Substitutions in an antibody Fv against a PLAT domain-containing protein

Target, a PLAT domain-containing protein: MKIEFIKNIQFTKLVKADGQLREFNFRKISGSKEGLFSVDVSDDRGNRKMFKMAKSENSWKIVGEEPLPDWIYKNESIFNELIEEELKING

Starting Fv, with heavy chain (HC) and light chain (LC) each numbered sequentially: VH: QVQLVQSGAEVKKPGASVKVSCKASGYTFTGSMIHWVRQAPGQGLEWMGRINPYNGYTKYAPRLQDRVTMTRDTSTSTVYMELSSLRSEDTAVYYCARSFADGKDYWGQGTTVTVSS VL: DVVMTQSPLSLPVTLGQPASISCKSSQSLKDLQGITLLNWFQQRPGQSPRRLIYEASKRASGVPDRFSGSGSGTDFTLKISRVEAEDVGVYYCMQILKPPYTFGQGTRLEIK

Predicted starting complex, target first:
């Protein structure tokens, strides 16, 4: 077990999805090799949508079986680029 | 309707701390970021940071990072901004504001903090 | 940090005449989707700021159509087609591409 504390990676990015800019909140989930990201976003009514992203074949992909709105799936490649940019900054 | 109601004016001495509250109503509190912006007398606007009310996570302006703390209480739909080690240049009106992303715009009324000996 | 530079800093205008305010950023404000992440705010005397424009050119809810925003990349303009007395105040551009989010210095609009 490492003695040092691992830096907690979390960030928010604006992504235009379904006609408006939305605040997508990313949080790295500790305990996995490259990790998972938990992502959340509110819809127009304030209802929370949550999904996870895992790295597969050198890109971050949405994982899980729960259906999500199309405007989340359509932006998967943007989410991948945003995660990769943030990992460069934070290490 | 959507409202952000801030706590009242504060007078502080240098070296003290101040904690300003911002109570939200009329929308799902955890669904939007809350930003803090300040304005010294006769000066422009300065972004201080933001908090995600859902999980409490924050991002601060680097100039203030060592002295500012933002928190929230979901049971009262309230965010707080605390600024420590106050200096005279911290004299300002402090605003909370909901999300800058969409075409809707909601600001608190502002809280005047005066730092004087 | 992204530096935002406004000009002019003081703008006296005759009632009914147009006004134009410039804002320049130290780097492009386009995101990965090509969206320009620039806001314009108005602050009337004694009031909280109010957003006028988002995404460089879109009017926020309730903003009169005499206000328009234009520009892309690093050069942006806010225009008021016919200045009214209620337009007196200070106008700020703000970038929301990268934290720390930053404002221009402000442009004080006054009636001559």
């Amino acid at each position: 077990m490492k003695i040092e504390f691992i830096k907690n990676i979390q960030f928010t990015k604006l992504v235009k999805a379904d006609g408006q800019l939305r605040e997508f909140n990313f949080r790295k989930i500790s305990g996995s090799k490259e990790g998972l990201f938990s992502v959340d976003v509110s819809d127009d009514r304030g209802n929370r949508k949550m999904f996870k992203m895992a790295k597969s074949e050198n890109s971050w992909k949405i994982v899980g079986e729960e259906p999500l709105p199309d405007w989340i799936y359509k932006n998967e490649s943007i989410f991948n680029e945003l995660i990769e940019e943030e990992l460069k900054i934070n290490g | 309707q959507v409202q952000l109601v801030q706590s009242g004016a504060e007078v502080k001495k240098p070296g003290a701390s101040v904690k300003v509250s911002c109570k939200a109503s009329g929308y799902t509190f955890t669904g939007s970021m809350i930003h803090w912006v300040r304005q010294a007398p006769g000066q422009g606007l300065e972004w201080m940071g933001r908090i995600n009310p859902y999980n409490g996570y924050t991002k601060y302006a680097p100039r203030l990072q060592d002295r500012v703390t933002m928190t929230r209480d979901t049971s009262t739909s309230t965010v707080y901004m605390e600024l420590s080690s106050l200096r005279s240049e911290d004299t300002a009106v402090y605003y909370c504001a909901r999300s800058f992303a969409d075409g809707k715009d909601y600001w608190g009324q502002g809280t005047t903090v005066t730092v004087s000996s | 940090d992204v530096v935002m530079t406004q000009s002019p800093l003081s703008l006296p205008v005759t009632l009914g005449q147009p006004a134009s305010i410039s804002c320049k950023s130290s780097q492009s404000l386009k995101d990965l989707q090509g969206i320009t992440l620039l806001n314009w705010f108005q602050q009337r005397p004694g009031q909280s700021p109010r957003r006028l424009i988002y995404e460089a050119s879109k009017r926020a809810s309730g903003v009169p159509d005499r206000f328009s925003g234009s520009g892309s990349g690093t050069d942006f303009t806010l225009k008021i087609s016919r200045v009214e007395a209620e337009d007196v105040g200070v106008y700020y551009c703000m970038q929301i591409l990268k934290p720390p989010y930053t404002f221009g210095q402000g442009t004080r609009l006054e009636i001559k």

All structures and binding outcomes here are computer predictions, not measurements.

Mutant 1. Problem: Is the Fv predicted to bind better with HC G31R and LC K98Q? Solution: No, far worse. In CDR-H1, the backbone of HC Gly31 hydrogen bonds to target Ser42, while LC Lys98 in CDR-L3 has no lasting contact. The mutant cannot be placed reliably on the target, so the contacts do not show which substitution is responsible. The starting Fv remains the parent sequence.

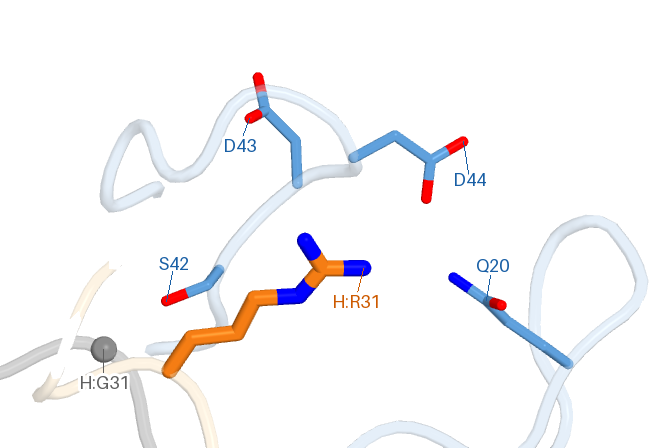
HC G31R is shown near target Gln20, Ser42, Asp43 and Asp44, with the old residue gray, the new one orange and the target blue. The close-ups each come from a single predicted structure, whose polar contacts are dashed; the text follows the consensus of the predictions, so the two can differ.

Mutant 2. Problem: Do HC M33Y and HC Y54D help predicted binding, hurt it, or make no difference? Solution: They hurt it badly and are dropped. HC Met33 in CDR-H1 rests against target Thr12 and Glu23, with a backbone hydrogen bond to the latter, and HC Tyr54 in CDR-H2 lies against target Arg48. No clear binding mode survives. Tyrosine may be too bulky for the methionine's place, or aspartate's charge may be a poor exchange for an aromatic surface.

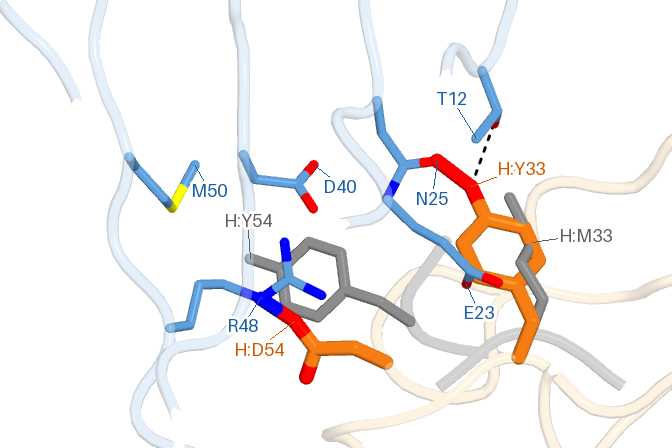
HC M33Y and Y54D appear with target Thr12, Glu23, Asp40 and Arg48.

Mutant 3. Problem: Which way does predicted affinity move with HC M33Y, Y57T and T58D? Solution: Sharply downward, so the parent sequence stays. Besides replacing HC Met33, this mutant removes HC Tyr57, which touches target Gln10 and hydrogen bonds to target Arg27. Its CDR-H2 neighbour HC Thr58 only grazes target Gln10. The new complex is too uncertain to read. Two losses involving HC M33Y cast suspicion on it, though neither isolates it.

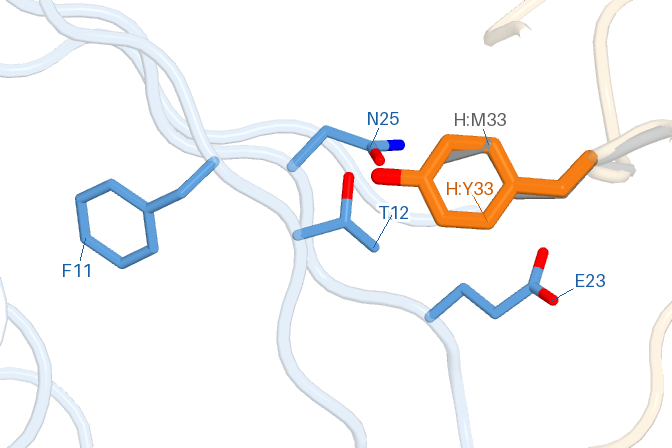
HC M33Y, laid onto the parent's pose, is shown with target Phe11, Thr12, Glu23 and Asn25.

Mutant 4. Problem: Do LC L37V and LC K58S reduce predicted affinity? Solution: Yes, they reduce it, and neither is kept. LC Leu37 in CDR-L1 sits against target Leu21, which the shorter valine scarcely reaches. In CDR-L2, serine removes the positive charge of LC Lys58 from beside target Lys16 but makes no steady contact itself. HC Ala101 also shifts from target Leu14 to Glu23. Lost hydrophobic packing probably outweighs any relief from repulsion.

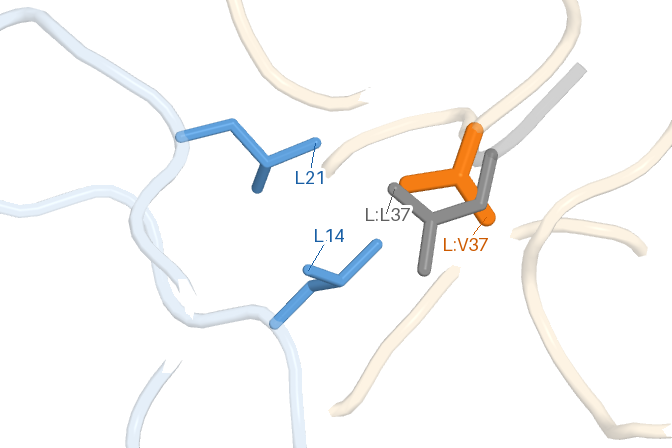
LC L37V is shown beside target Leu14 and Leu21.

Mutant 5. Problem: Is binding expected to improve with HC H35R, HC A101I and LC E55I? Solution: No, it becomes much worse, and the parent sequence stands. HC His35 brushes target Glu23, HC Ala101 in CDR-H3 touches target Leu14, and LC Glu55 in CDR-L2 forms a salt bridge with target Lys16 while contacting Leu21. The mutant has no dependable modelled position. Isoleucine cannot form that salt bridge, and the larger HC residues may crowd the interface.

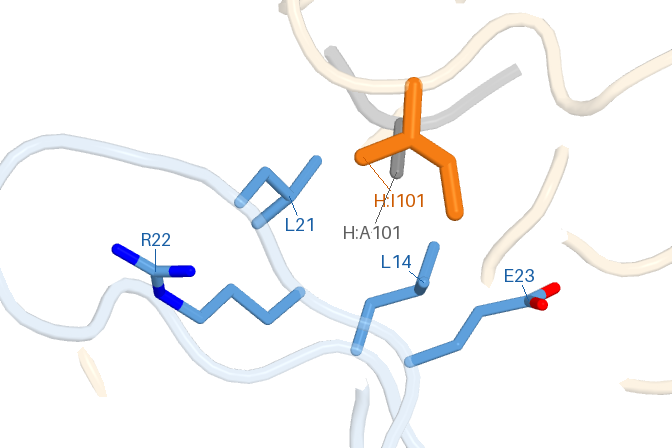
HC A101I appears with target Leu14, Leu21, Arg22 and Glu23.

Mutant 6. Problem: Are HC A101P and LC L37G helpful, harmful or neutral for predicted binding? Solution: Very harmful, and both are discarded. HC Ala101 and LC Leu37 cover target Leu14 and Leu21, respectively, and the mutant finds no convincing fit. Glycine offers no side chain to this hydrophobic patch, while proline may distort CDR-H3. Either could explain the loss.

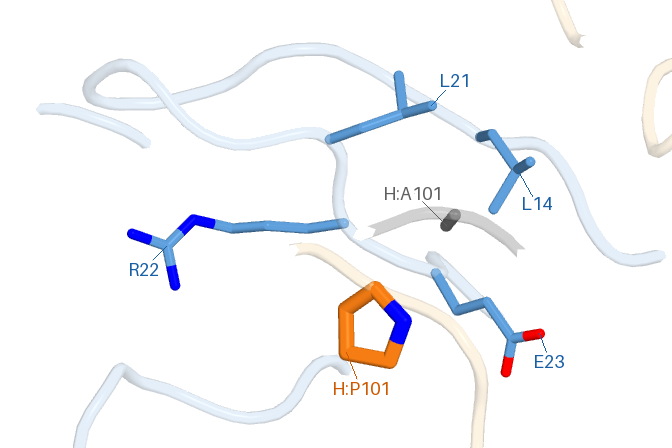
HC A101P is drawn near target Leu14, Leu21, Arg22 and Glu23.

Mutant 7. Problem: In which direction does computed affinity go with HC G31H, HC Y54D and LC L32W? Solution: Far downward, leaving the parent sequence unchanged. LC Leu32 in CDR-L1 nestles against Glu81, Leu82 and Glu85 on a target helix, where tryptophan may not fit. The HC substitutions also alter the residues facing target Ser42 and Arg48. With no trustworthy structure for the mutant, the cause stays open.

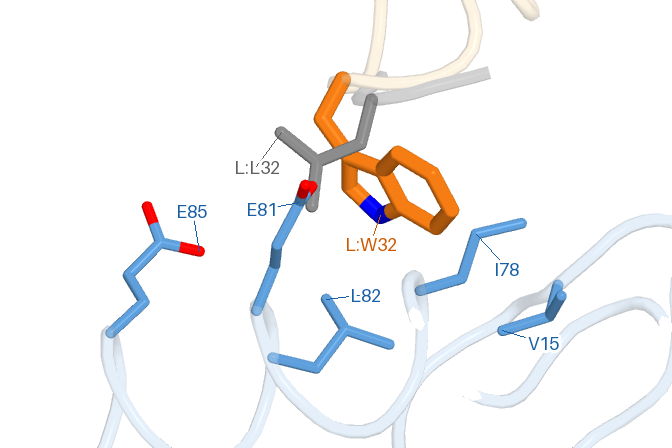
LC L32W is shown with target Val15, Ile78, Glu81, Leu82 and Glu85.

Mutant 8. Problem: Do HC Y54F and HC Y57D lower predicted affinity? Solution: No, they raise it, and this mutant becomes the parent sequence. HC Phe54 keeps a ring against target Arg48 and also reaches Met50. HC Asp57 still touches target Gln10, and it replaces the tyrosine's packing and hydrogen bond at target Arg27 with a salt bridge. Both the nonpolar contact and the charge pairing plausibly suit these target strands, but their contributions cannot be separated.

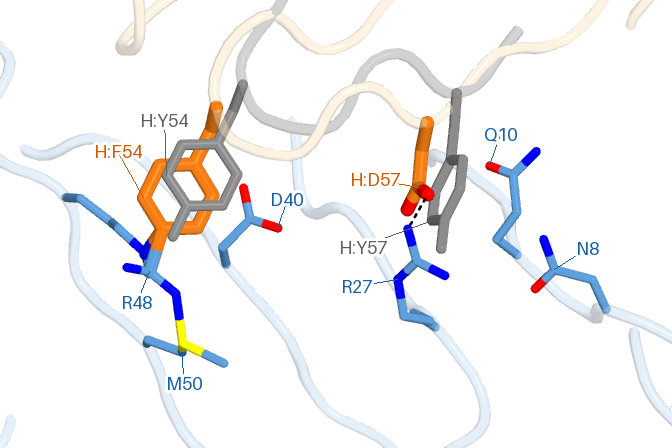
HC Y54F and Y57D appear with target Gln10, Arg27, Arg48 and Met50.

Mutant 9. Problem: Does the modelled Fv bind better with HC G31R and HC A101D? Solution: Yes, better, and both enter the parent sequence. HC Arg31 retains the backbone hydrogen bond to target Ser42, adds one to Arg48 and leans on Gly46. HC Asp57 gains a hydrogen bond to target Asn25. HC Asp101 gives up alanine's contacts with target Leu14 and Leu21 and sits near the like-charged Glu23, an apparent cost that the gains may outweigh. HC G31R also occurs in mutant 1, so its accompanying substitutions evidently matter.

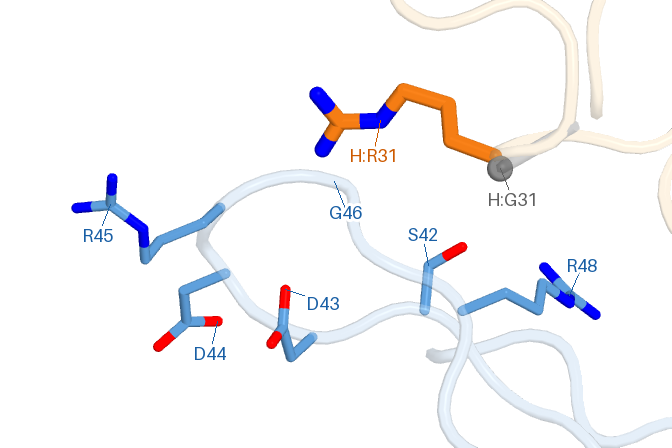
HC G31R is drawn beside target Ser42, Gly46 and Arg48.

Mutant 10. Problem: Do HC F54E, HC N55Y and LC I35W help or hurt predicted binding, or neither? Solution: They hurt it greatly and are not kept. In the parent, HC Phe54 lies against target Asp40 and Arg48, HC Asn55 skims target Asn25, Arg27 and Asp40, and LC Ile35 contacts target Lys16. The mutant's placement is unresolved. Glutamate may be repelled by target Asp40, and the two new aromatic residues may lack room.

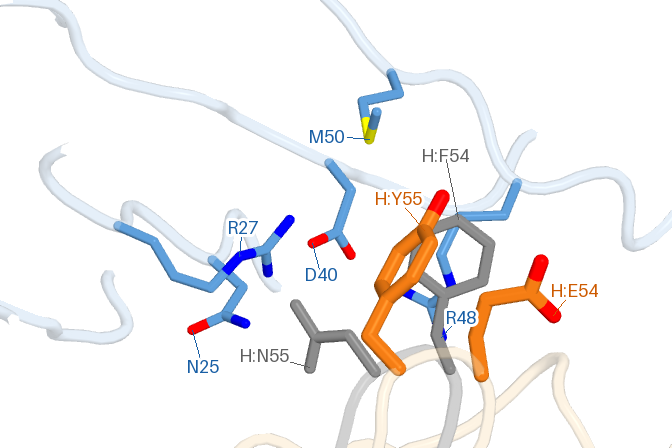
HC N55Y and F54E are shown with target Asn25, Arg27, Asp40 and Arg48.

Mutant 11. Problem: Where does expected affinity go with HC S99N and LC L97T? Solution: Steeply downward, so the parent sequence is retained. In CDR-H3, asparagine loses the faint contact of HC Ser99 with target Glu23. In CDR-L3, threonine preserves the backbone hydrogen bond of LC Leu97 to target Lys13. These small changes hardly explain the drop. Elsewhere, HC Asp101 gains contact with target Leu21, but the hydrogen bonds from HC Arg31 to target Arg48 and HC Asp57 to target Asn25 disappear, suggesting a wider shift.

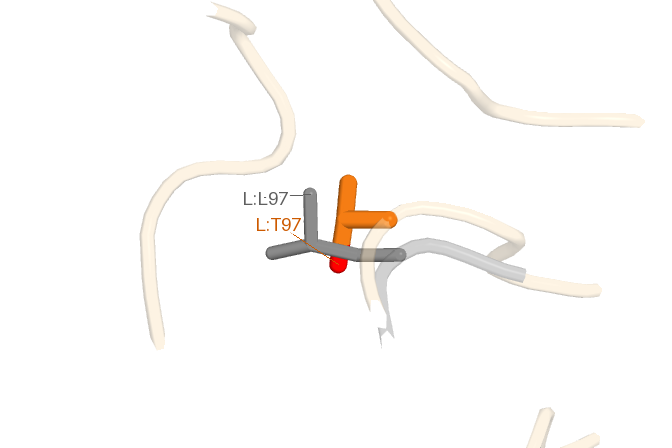
LC L97T is shown with no target residue near enough to draw.

Mutant 12. Problem: Do HC F54N and HC D57E weaken predicted binding? Solution: Yes, severely, and both are rejected. Neither new residue holds a stable contact, so these positions let go of target Asp40, Arg48, Gln10, Asn25 and Arg27. The hydrogen bonds from HC Arg31 to target Arg48 and HC Asn52 to target Asp40 also vanish. Losing the ring while lengthening the acid seems to dislodge CDR-H2.

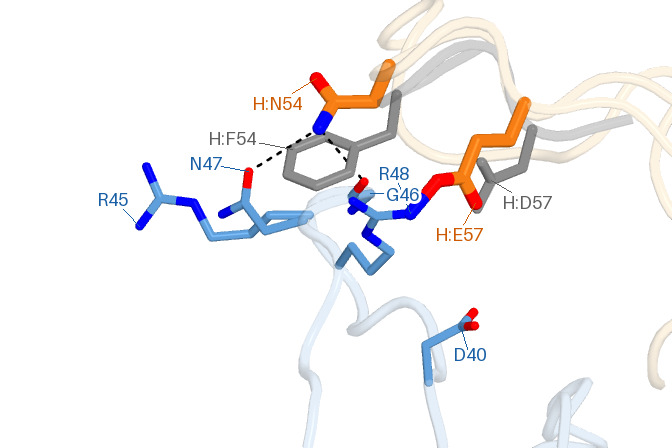
HC D57E and F54N appear near target Asp40, Arg45 and Arg48, with the parent laid onto the new pose.

Mutant 13. Problem: Is the Fv predicted to bind more tightly with HC R50D and HC N55S? Solution: No, less tightly, and the parent sequence stays. HC Arg50 in CDR-H2 hydrogen bonds to target Thr12, whereas aspartate, perhaps too short, has no steady partner. HC Ser55 keeps only a glancing contact with target Arg27. CDR-H1 rearranges its hydrogen bonds around target Asp43 and Arg48, while HC Met33 and Asp57 both lose their hold on target Asn25.

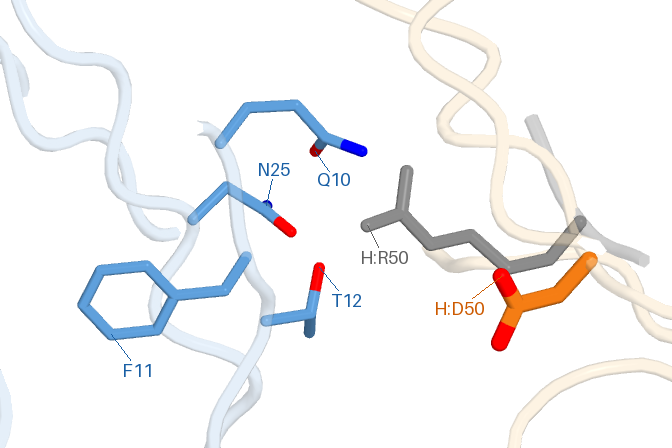
HC R50D is drawn with target Gln10, Phe11, Thr12 and Asn25.

Mutant 14. Problem: Are HC N55V, HC G103N and LC L37I helpful, harmful or neutral for computed affinity? Solution: Helpful, and all three join the parent sequence. HC Asn103 hydrogen bonds to target Gln20, where glycine has no lasting contact, and neighbouring HC Asp102 gains a backbone-to-backbone hydrogen bond with target Leu21. HC Val55 adds target Met50 to its light contacts, and LC Ile37 maintains the packing against target Leu21. Better anchoring of CDR-H3 is a plausible reason, although no substitution is tested alone.

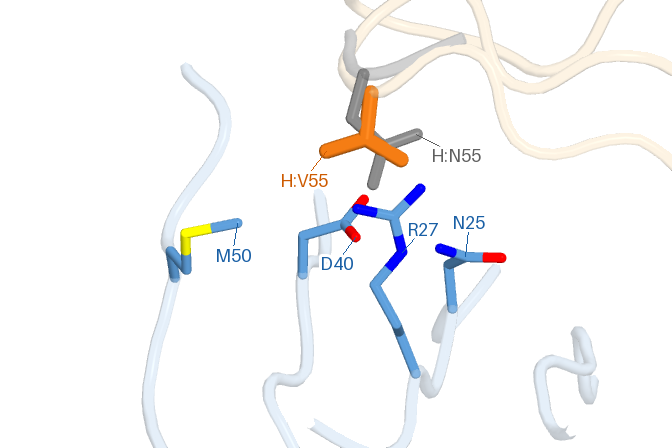
HC N55V appears with target Asn25, Arg27, Asp40 and Met50.

Mutant 15. Problem: Which way does modelled affinity shift with HC R31L and HC D57H? Solution: Strongly downward, and neither is carried forward. HC Leu31 still meets target Ser42 and Gly46 but lacks the backbone hydrogen bond to Arg48. HC His57 touches target Gln10 and Arg27 without the salt bridge or the hydrogen bond to Asn25. HC Asn52 also loses its bond to target Asp40. Packing alone appears unable to replace this polar network.

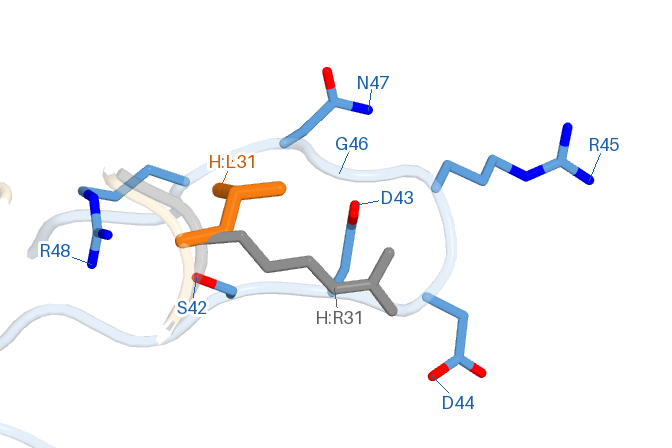
HC R31L is shown near target Ser42, Gly46 and Arg48.

Mutant 16. Problem: Do HC R31N, HC V55R and LC Q33P reduce predicted affinity? Solution: Yes, drastically, so the parent sequence holds. LC Gln33 in CDR-L1 hydrogen bonds to the backbone of target Lys16 and touches target Ile78, and proline has no donor for such a bond. HC Arg55 would bring positive charge near target Arg27, while replacing HC Arg31 may disturb its bonds to target Ser42 and Arg48. These are only possibilities, since no reliable complex emerges.

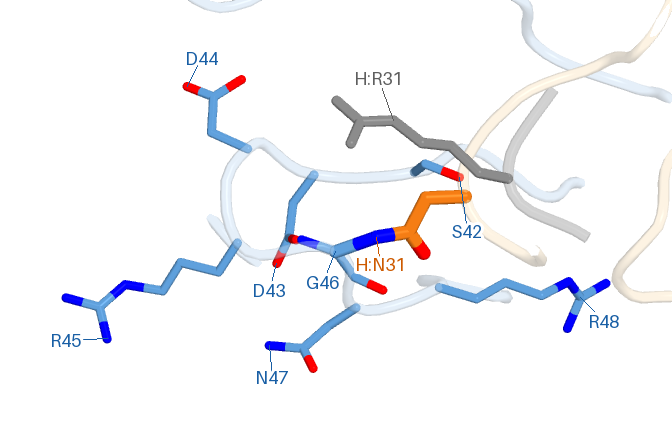
HC R31N is drawn alongside target Ser42, Gly46 and Arg48.

Mutant 17. Problem: Is better binding predicted with HC D57E and HC T58A? Solution: No, worse, and both are set aside. HC Glu57 keeps the salt bridge with target Arg27 but loses aspartate's contact with Gln10 and hydrogen bond to Asn25. HC Ala58 preserves threonine's backbone hydrogen bond to target Gln10. Length as well as charge seems to matter at HC position 57, though the alanine may contribute to the loss.

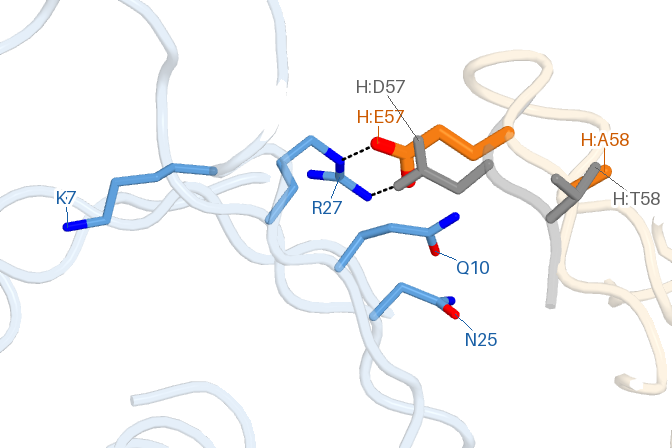
HC D57E and T58A appear with target Lys7, Gln10, Asn25 and Arg27.

Mutant 18. Problem: Do LC L32N and LC I37M help expected binding, hurt it, or leave it alone? Solution: They hurt it heavily and are dropped. The parent sets LC Leu32 against target Glu81, Leu82 and Glu85, and LC Ile37 against target Leu21, whereas the mutant has no well-defined position. Polar asparagine may suit the helix surface poorly, and flexible methionine may fit less snugly than isoleucine.

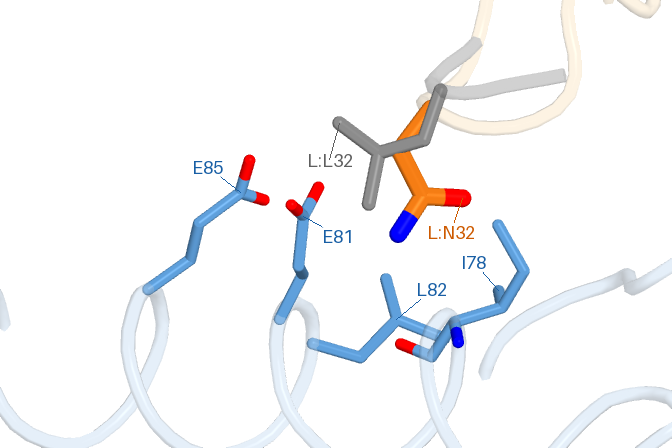
LC L32N, laid onto the parent's pose, is shown with target Ile78, Glu81, Leu82 and Glu85.

The best design is mutant 14, which is predicted to bind far better than the starting Fv and has a confidently modelled interface. It carries HC G31R, Y54F, N55V, Y57D, A101D and G103N, together with LC L37I.

Final sequence: VH: QVQLVQSGAEVKKPGASVKVSCKASGYTFTRSMIHWVRQAPGQGLEWMGRINPFVGDTKYAPRLQDRVTMTRDTSTSTVYMELSSLRSEDTAVYYCARSFDDNKDYWGQGTTVTVSS VL: DVVMTQSPLSLPVTLGQPASISCKSSQSLKDLQGITILNWFQQRPGQSPRRLIYEASKRASGVPDRFSGSGSGTDFTLKISRVEAEDVGVYYCMQILKPPYTFGQGTRLEIK

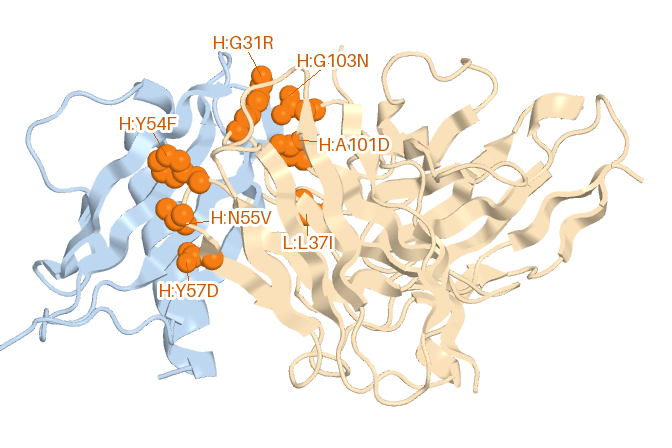
The final complex has the target in pale blue and the Fv in pale orange, with side chains that differ from the start as orange spheres.

What does this target want from a binder? Every mutant combines substitutions, so preferences at single positions are inferences. In CDR-H2, the predictions favor a ring at HC Phe54 against target Asp40, Arg48 and Met50, and a short acid at HC Asp57 for target Arg27 and Asn25. Polar HC Arg50 and Asn52 support them by bonding to target Thr12 and Asp40. In CDR-H1, they favor HC Arg31, whose backbone engages target Ser42 and Arg48, and flexible HC Met33 over target Thr12 and Glu23. In CDR-H3, they favor an amide at HC Asn103 for target Gln20.

On the light chain, the predictions favor medium-sized, branched hydrophobic residues: LC Leu32 on the target helix, LC Ile37 on target Leu21 and LC Ile96 on target Leu14. They also favor surrounding target Lys16 with the acids LC Glu55 and HC Asp102 and the hydrogen bond donor LC Gln33. They disfavor combinations that shrink LC position 37, put tryptophan or asparagine at LC position 32, put tyrosine at HC position 33, remove the ring at HC position 54, or lengthen or neutralize HC Asp57.